Researcher: The target is the imidazole glycerol phosphate synthase subunit HisH from Gammaproteobacteria: MVPHKQRWIRCRERELFDLIKACTQPVLGICLGMQLLGRRSEESNGVDLLGIIDEDVPKMTDFGLPLPHMGWNRVYPQAGNRLFQGIEDGAYFYFVHSYAMPVNPWTIAQCNYGEPFTAAVHKDNFYGVQFHPERSGAAGAKLLKNFLEM

The starting minibinder is: MEFEDAEELLLQIAKIFAESSDDDEDEEEYELSREGDVLTLRPGNDIFIAVFSGKYLLLFFANDNVMIDEAERIKEIFKRLKQ

This is the structural model for those sequences.
């Protein structure tokens, strides 16, 4: 039972949300930093997040595949997004996670691990990627360069 | 964003993760360090890195299995792209 936790999180989320809304520059969240943009994570018996992306972050369904989802996997960007400019469809990125945001209206790239999930999101000045671009070789470096040149 | 804003943001984000682990955590210790525009916060075994400027904010968050290598890679990428 976590009633104290819920009240504290609601207060913290509001203050943090107001602080983040004051940001006018591009923001990129990586791995847990992407998930933080969502509404609520199932991790640690459920925790409210920033709510910038109006979607939950549930634990992945295993589909007979191991969790965490660990290793290189193909990412399929939506056409025309700036974050993936110059990166081919199906390029490999490195993943290590057990929770994932479902595909939603703010999804700009998908990955498949038993079922599709959100590999990247974009809303206003906020971007997020579930993978680790710093461990994803040339594709990861290109993605980070694209972000910093926005 | 100014340094003071980025520090406050990172501390508030770290507290969200600490609150999300309240059932499992006994201590609210953290270690904060700064290297130019790179702010590193270590609440327990997790690592949170903010790289900030007037042009962008990068938030890298990892638990205890995303190690010093990941932090150093982010710092190195930022250093190269600033040149």
């Amino acid at each position: 039972m976590v009633p104290h936790k819920q009240r504290w999180i609601r207060c913290r989320e509001r203050e943090l949300f107001d602080l983040i809304k004051a940001c006018t520059q591009p923001v990129l969240g990586i791995c847990l930093g992407m998930q933080l943009l969502g509404r609520r994570s199932e991790e640690s018996n459920g925790v409210d997040l920033l709510g910038i992306i109006d979607e939950d972050v549930p634990k992945m369904t295993d589909f007979g595949l191991p969790l965490p989802h660990m290793g290189w996997n193909r990412v399929y960007p939506q056409a025309g997004n700036r974050l993936f400019q110059g990166i081919e469809d199906g390029a490999y990125f490195y993943f290590v996670h057990s929770y994932a945001m479902p595909v939603n209206p703010w999804t700009i790239a998908q990955c498949n691990y038993g079922e599709p999930f959100t590999a990247a999101v974009h809303k206003d000045n906020f971007y997020g990627v579930q993978f680790h671009p710093e461990r994803s070789g040339a594709a990861g470096a290109k993605l980070l360069k694209n972000f910093l040149e926005m | 964003m100014e340094f003071e804003d980025a520090e406050e943001l990172l501390l508030q984000i770290a507290k969200i993760f600490a609150e999300s682990s309240d059932d499992d955590e006994d201590e609210e210790e953290y270690e904060l360090s700064r290297e130019g525009d790179v702010l590193t916060l270590r609440p327990g075994n997790d690592i949170f890195i903010a790289v900030f400027s007037g042009k962008y904010l990068l938030l890298f968050f990892a638990n205890d299995n995303v190690m010093i290598d990941e932090a150093e890679r982010i710092k190195e990428i930022f250093k190269r792209l600033k040149q």

Modeller: All structures and outcomes here are computed, and none is confirmed by experiment.

Researcher: What do Leu9Tyr and Arg73Lys do to the binder?

Modeller: Predicted binding is weaker, so the starting sequence remains our working design. Leu9, in the binder's first helix, rests against target Leu16, Leu19 and Ile20, while Arg73, in its second helix, lies against target Glu134 and the similarly charged Arg135. The mutant has no reliable pose. A bulkier, more polar tyrosine may suit that aliphatic patch poorly, but either mutation could be responsible.

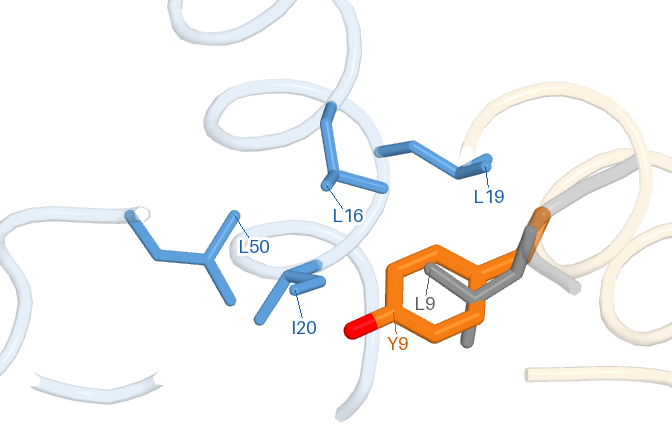
Leu9Tyr overlaid on the earlier pose, with the old side chain gray, the new one orange, and target Leu16, Leu19, Ile20 and Leu50 blue. These views use one predicted model apiece and draw its polar contacts as dashes; some don't hold up in repeat predictions, and the text doesn't count them.

Researcher: What about Asp24Pro and Gly54Pro, both in loops?

Modeller: Computed binding goes up, and this becomes the working design. Before and after, binder position 24 has no lasting target contact and position 54 only grazes target Gln25. The pose shifts, however, and binder Asn63 gains a hydrogen bond to target Glu43. Proline restricts the backbone, so stiffer loops may help indirectly.

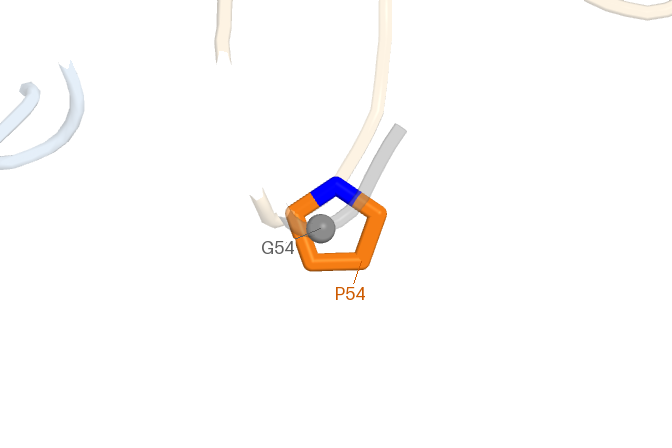
Gly54Pro, with no target residue near enough to draw.

Researcher: How does Glu70Asp fare?

Modeller: It comes out behind in the prediction and is dropped. Glu70, in the binder's second helix, forms a salt bridge with target Arg135 while sitting near the negative charge of target Glu134. Aspartate keeps the charge but is one carbon shorter. Reach may matter in this particular pose, though the mutant cannot be placed well enough to tell.

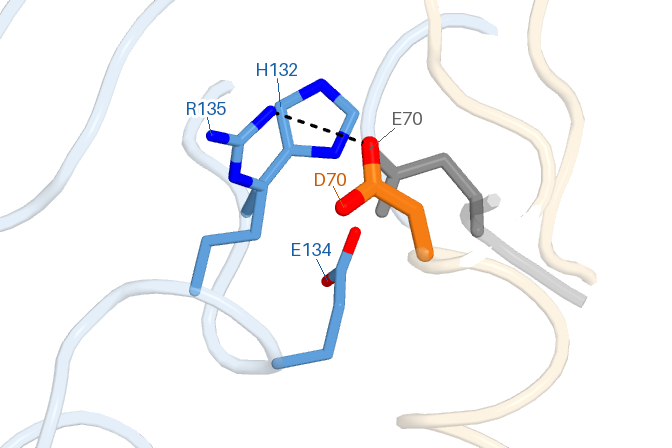
Glu70Asp beside target His132, Glu134 and Arg135.

Researcher: And Glu27Ile with Leu59Ile?

Modeller: Computed binding goes down sharply, so neither is kept. Binder Glu27 touches target Arg7 from a loop. Leu59, on the binder's fourth strand, makes backbone hydrogen bonds with target Leu28 and Ile30, pairing the two proteins strand to strand. Isoleucine normally suits strands, but its branching might fit badly here, or losing the acid near the arginine might hurt. No dependable pose settles the question.

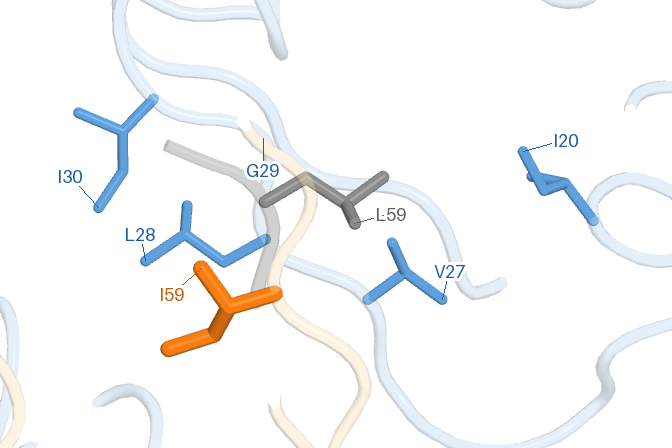
Leu59Ile with target Ile20 and Val27 through Ile30.

Researcher: What happens with Glu27His, Leu58Thr and Phe78His?

Modeller: That mutant falls behind the working design in the prediction, with an uncertain pose. Besides changing the contact with target Arg7, it replaces binder Leu58, which sits against target Leu28 and Ile30, and binder Phe78, which meets target Leu148. More polar side chains plausibly cover these hydrophobic residues less well.

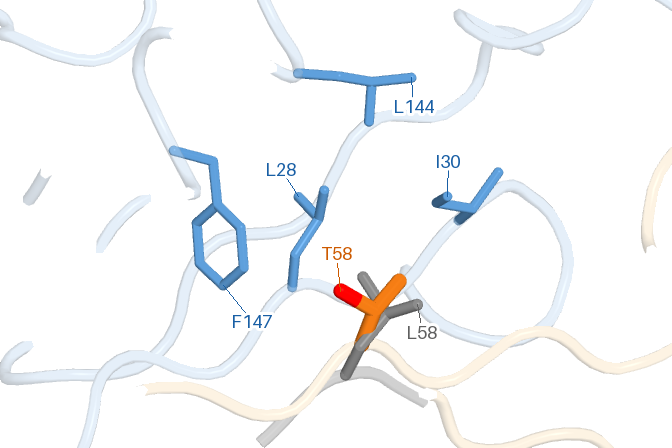
Leu58Thr among target Leu28, Ile30, Leu144 and Phe147.

Researcher: Take Ile13Asp, Leu58Tyr and Glu70Leu together.

Modeller: Predicted binding is far weaker, no clear pose emerges, and the working design stands. Binder Ile13 contacts target Leu36, so aspartate would put a charge against a nonpolar surface. Tyrosine might crowd target Leu28 and Ile30, and leucine cannot form the salt bridge to target Arg135. Any of these could contribute.

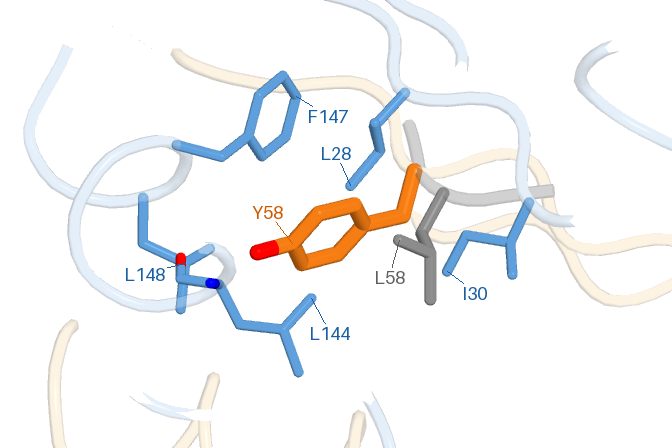
Leu58Tyr among target Leu28, Ile30, Leu144, Phe147 and Leu148.

Researcher: What comes of Phe17Met, Ser53Ala and Phe60Leu?

Modeller: They come out well behind in the prediction and are set aside. Binder Phe17 lies against target Leu36 and Leu49, and binder Phe60 against target Ile30, His132 and Glu134, whereas binder Ser53 only brushes target Gln25. Losing two broad aromatic faces seems the likelier cause, though the mutant's placement is unresolved.

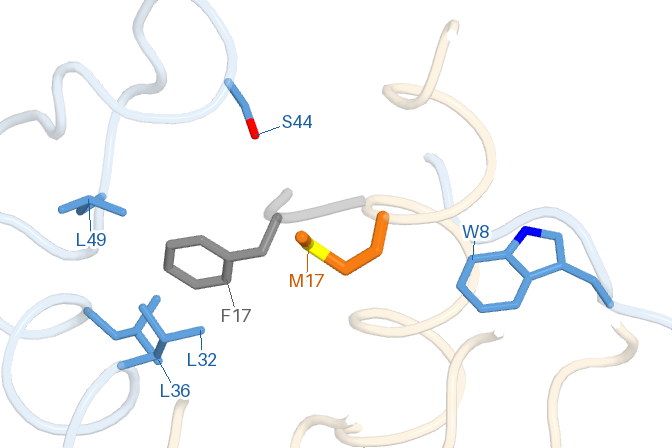
Phe17Met overlaid on the earlier pose, near target Trp8, Leu32, Leu36, Ser44 and Leu49.

Researcher: And Arg34Val by itself?

Modeller: Computed binding goes down steeply, so the arginine stays. It sits on the binder's first strand and hardly reaches target Met1, and the mutant has no trustworthy pose. So faint a contact does not explain so large a loss.

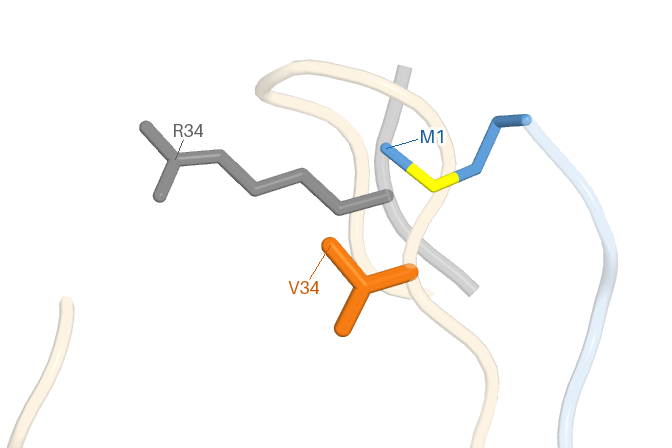
Arg34Val overlaid on the earlier pose, near target Met1.

Researcher: How about Phe17Glu, Glu35Ile and Phe61Tyr?

Modeller: Predicted binding is much weaker, and none is carried forward. Binder Phe61 bonds to target Leu32 through its backbone and nestles against that residue, Gly33 and Leu36. Binder Phe17 also covers target Leu36, while binder Glu35 has no stable contact. With the pose uncertain, I can only infer that a charge or a hydroxyl is unwelcome on this hydrophobic patch.

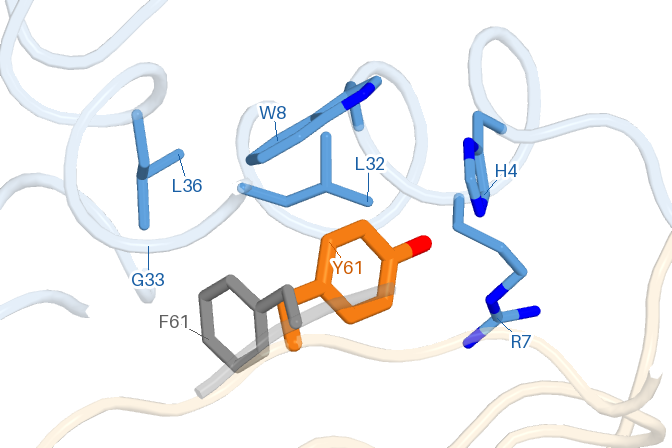
Phe61Tyr with target residues including Trp8, Leu32, Gly33 and Leu36.

Researcher: What does Pro24Asp do alongside Glu35His?

Modeller: The pair comes out behind in the prediction, so Pro24 remains. Neither binder position holds a steady target contact in the working design, and the mutant cannot be placed reliably, so contacts offer no explanation. The result fits a useful loop proline, but the second mutation prevents a clean test.

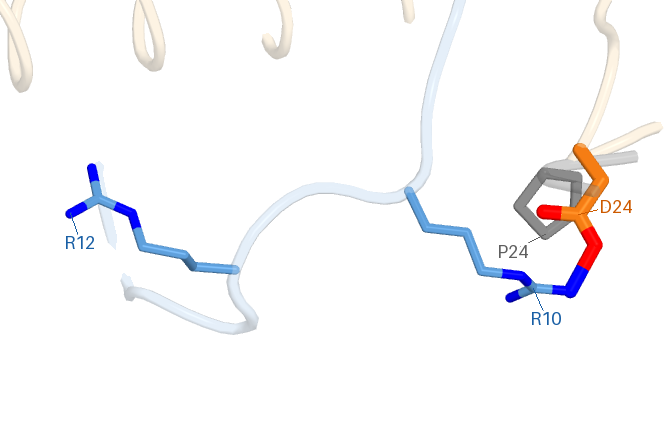
Pro24Asp near target Arg10 and Arg12.

Researcher: And Leu58Phe with Phe61Ser?

Modeller: Computed binding goes down a long way, leaving the working design as it is. Both positions lie on the binder's pairing strand. Serine would remove the ring covering target Leu32, Gly33 and Leu36, while phenylalanine would add bulk against target Leu28 and Ile30. Either could spoil the fit, and no convincing pose is found.

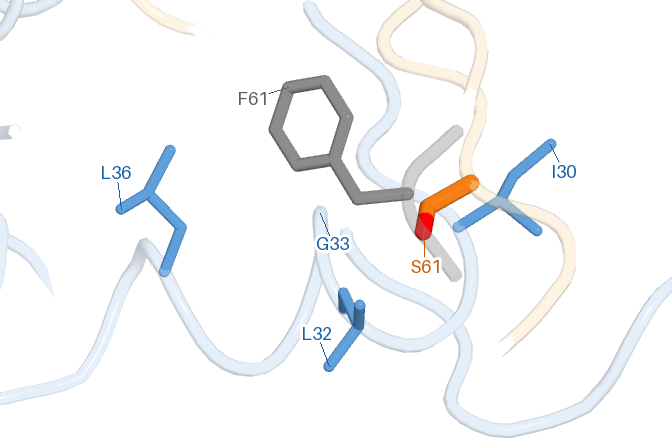
Phe61Ser with target Ile30, Leu32, Gly33 and Leu36.

Researcher: What happens with Gln12Val, Ile16Lys and Ile74Phe?

Modeller: Predicted binding is far stronger, and all three enter the working design. Binder Lys16 keeps the isoleucine's contacts with target Phe17 and Val47, and adds a salt bridge to target Glu13 and a hydrogen bond to the backbone of target Asp48. Its hydrocarbon stem and charged tip seem well matched to that mixed surface. Binder Val12 rests on target Glu13 and Leu16, replacing the glutamine's contact with target Cys11 and its bond to the Glu13 backbone. Binder Phe74 meets target Glu134, as the isoleucine does.

The pose also shifts: binder Asp5 and Glu8 gain salt bridges to target Arg12, and binder Leu9 reaches target Phe17. No single mutation can take the credit.

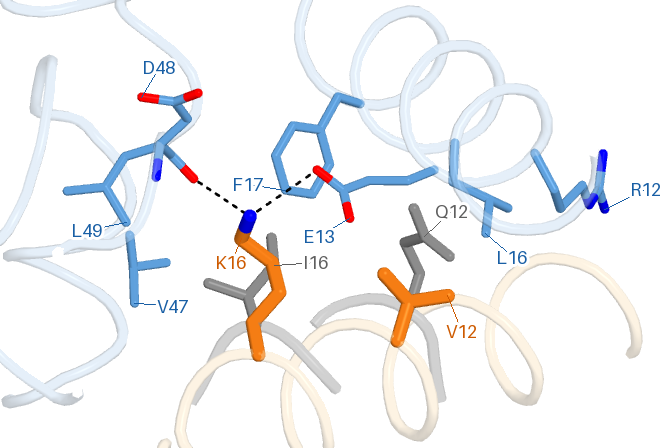
Ile16Lys and Gln12Val with target residues including Glu13, Leu16, Phe17, Val47 and Asp48.

Researcher: How does Glu70Asp fare on this working design?

Modeller: Here it comes out ahead in the prediction and is kept. Aspartate retains the salt bridge to target Arg135, without the glutamate's packing against it, and is still near target Glu134. Elsewhere, binder Leu11 picks up target Ile9, and binder Val12 loses target Leu16. The contacts don't clearly explain the gain, but the shifted pose may accommodate a shorter acid. The same mutation can have opposite effects in different backgrounds.

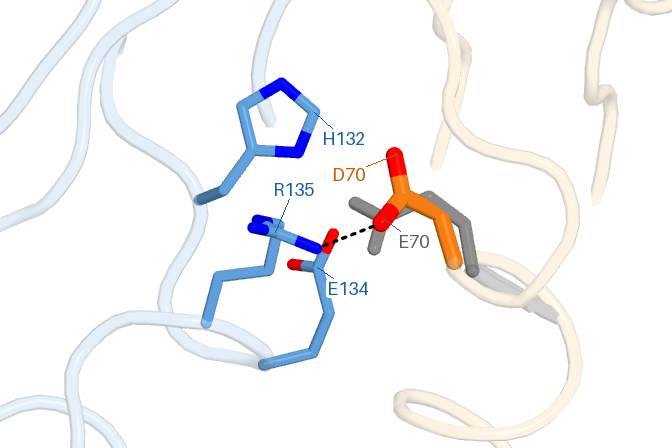
Glu70Asp with target His132, Glu134 and Arg135.

Researcher: What about Ser53Asp and Leu57Ile?

Modeller: Computed binding goes down heavily, and both are discarded. Binder Ile57 preserves the backbone bonds to target Pro26 and Leu28, and extends its contacts from target Val27 to Ile20, Cys23 and Gln25. But binder position 53 loses its backbone hydrogen bond to target Gln25, and binder Asn65 leaves target Met70. Those losses may outweigh the added packing.

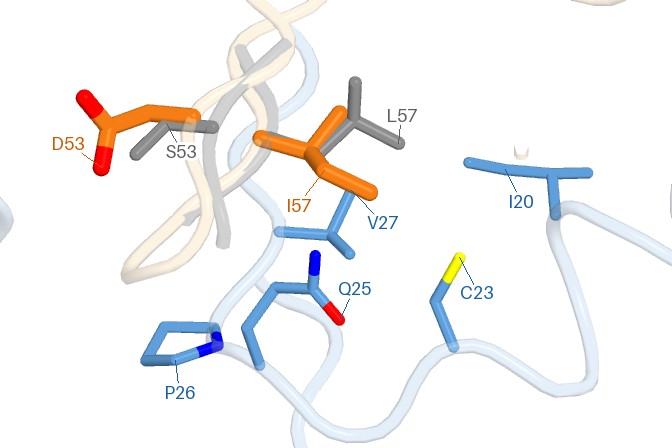
Leu57Ile and Ser53Asp with target Ile20, Cys23, Gln25, Pro26 and Val27.

Researcher: And Glu25Gln, Leu57Met and Leu59Tyr?

Modeller: This mutant comes out far behind the working design in the prediction. Binder position 25 has no persistent contact either way. Binder Met57 and Tyr59 keep the strand pairing, and both reach target Ile20. Meanwhile binder Leu11, Asp64 and Asn65 lose their contacts with target Ile9, Ser98 and Met70, respectively. Reshaping the strand's side chains may unsettle the rest of the interface.

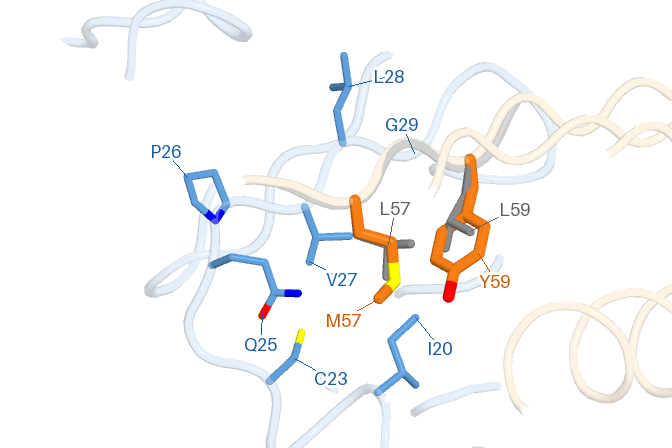
Leu57Met and Leu59Tyr with target Ile20, Cys23 and Gln25 through Gly29.

Researcher: What do Glu28Asp and Phe78Tyr give?

Modeller: Stronger predicted binding, so both join the working design. Binder position 28, in a loop, has no steady contact with either acid, and binder Tyr78 lies against target Leu148 just as the phenylalanine does. Binder Val12 regains target Leu16, while binder Leu11 lets go of target Ile9. These small exchanges leave the gain unexplained.

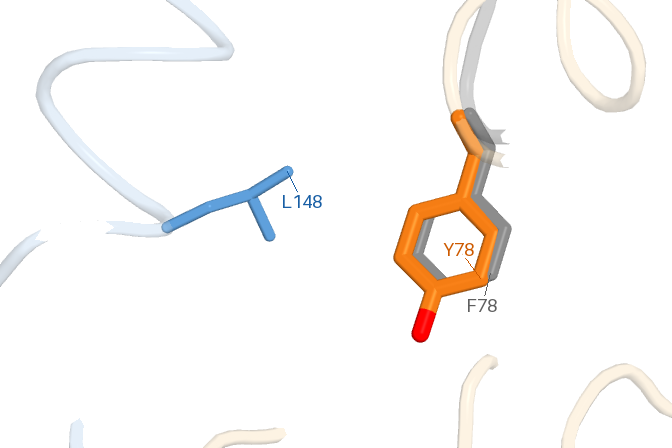
Phe78Tyr beside target Leu148.

Researcher: How about Ile77Leu?

Modeller: Computed binding is about level, so isoleucine stays. From the binder's second helix, leucine keeps the contact with target Glu134 and also reaches target Ala141 and Leu144. The site appears to accept either aliphatic shape, with no reward for the extra contacts.

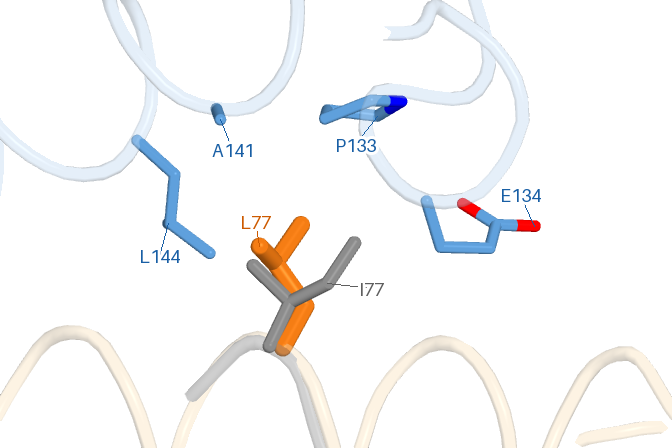
Ile77Leu with target Pro133, Glu134, Ala141 and Leu144.

Researcher: And Phe60Tyr?

Modeller: Predicted binding is essentially unchanged, and phenylalanine is retained. The ring still sits against target Ile30, His132 and Glu134, and the tyrosine adds hydrogen bonds to the latter two. Binder Asp64 gains a bond to the backbone of target Ser98, and binder Ile77 reaches target Ala141 and Leu144. The new bonds may only repay the cost of taking the hydroxyl out of water.

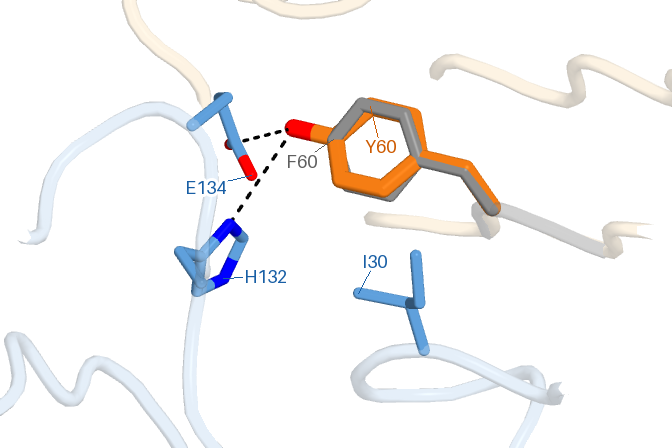
Phe60Tyr with target Ile30, His132 and Glu134.

Researcher: What comes of Asp5Ile, Val12Tyr and Phe74Lys?

Modeller: Predicted binding is far weaker, with no credible pose, and none is kept. Isoleucine cannot make binder Asp5's salt bridge to target Arg12. Tyrosine may be too large for valine's place against target Glu13 and Leu16. Lysine could pair with target Glu134, but it removes a ring that by now also touches target Ile30. Their separate effects are unknown.

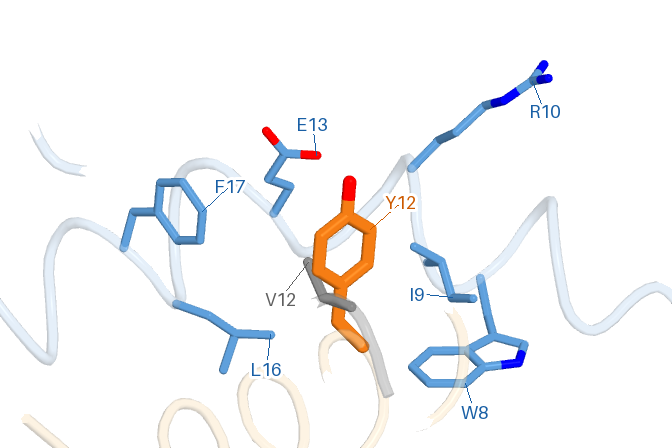
Val12Tyr overlaid on the earlier pose, with target residues including Glu13, Leu16 and Phe17.

Researcher: Which design is best overall?

Modeller: The one carrying Gln12Val, Ile16Lys, Asp24Pro, Glu28Asp, Gly54Pro, Glu70Asp, Ile74Phe and Phe78Tyr. Its predicted binding is far stronger than that of the starting design, and its interface is modelled with confidence.

Its sequence is: MEFEDAEELLLVIAKKFAESSDDPEDEDEYELSREGDVLTLRPGNDIFIAVFSPKYLLLFFANDNVMIDDAERFKEIYKRLKQ

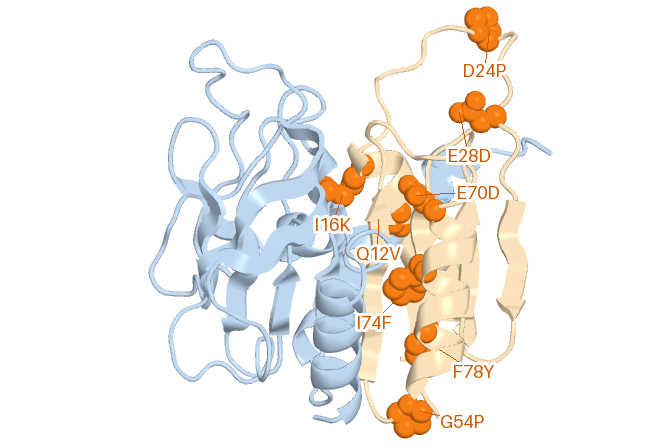
The whole final complex, with the target pale blue, the binder pale orange, and side chains that differ from the start as orange spheres.

Researcher: So what does this target want from a binder?

Modeller: The predictions favor a binder strand whose backbone pairs along target Pro26 to Leu32, with leucines at binder positions 57 to 59, phenylalanine or tyrosine at 60, and phenylalanine at 61.

On the binder's first helix, they favor hydrophobic residues at 9 and 17, a compact valine at 12, and complementary charges: acids at 5 and 8 for target Arg12, and lysine at 16 for target Glu13. On the second helix, they favor aromatic rings at 74 and 78, an aliphatic residue at 77, and an acid at 70 for target Arg135, whose best length depends on the rest of the design. The loop prolines and binder Arg34 are worth keeping despite little direct contact.

They argue against putting polar groups on the hydrophobic patches, enlarging the strand's leucines, stripping away interface rings, or removing the salt-bridging acids. Most of these preferences come from grouped mutations, so each is tentative, and extra contacts alone are no sign of stronger predicted binding.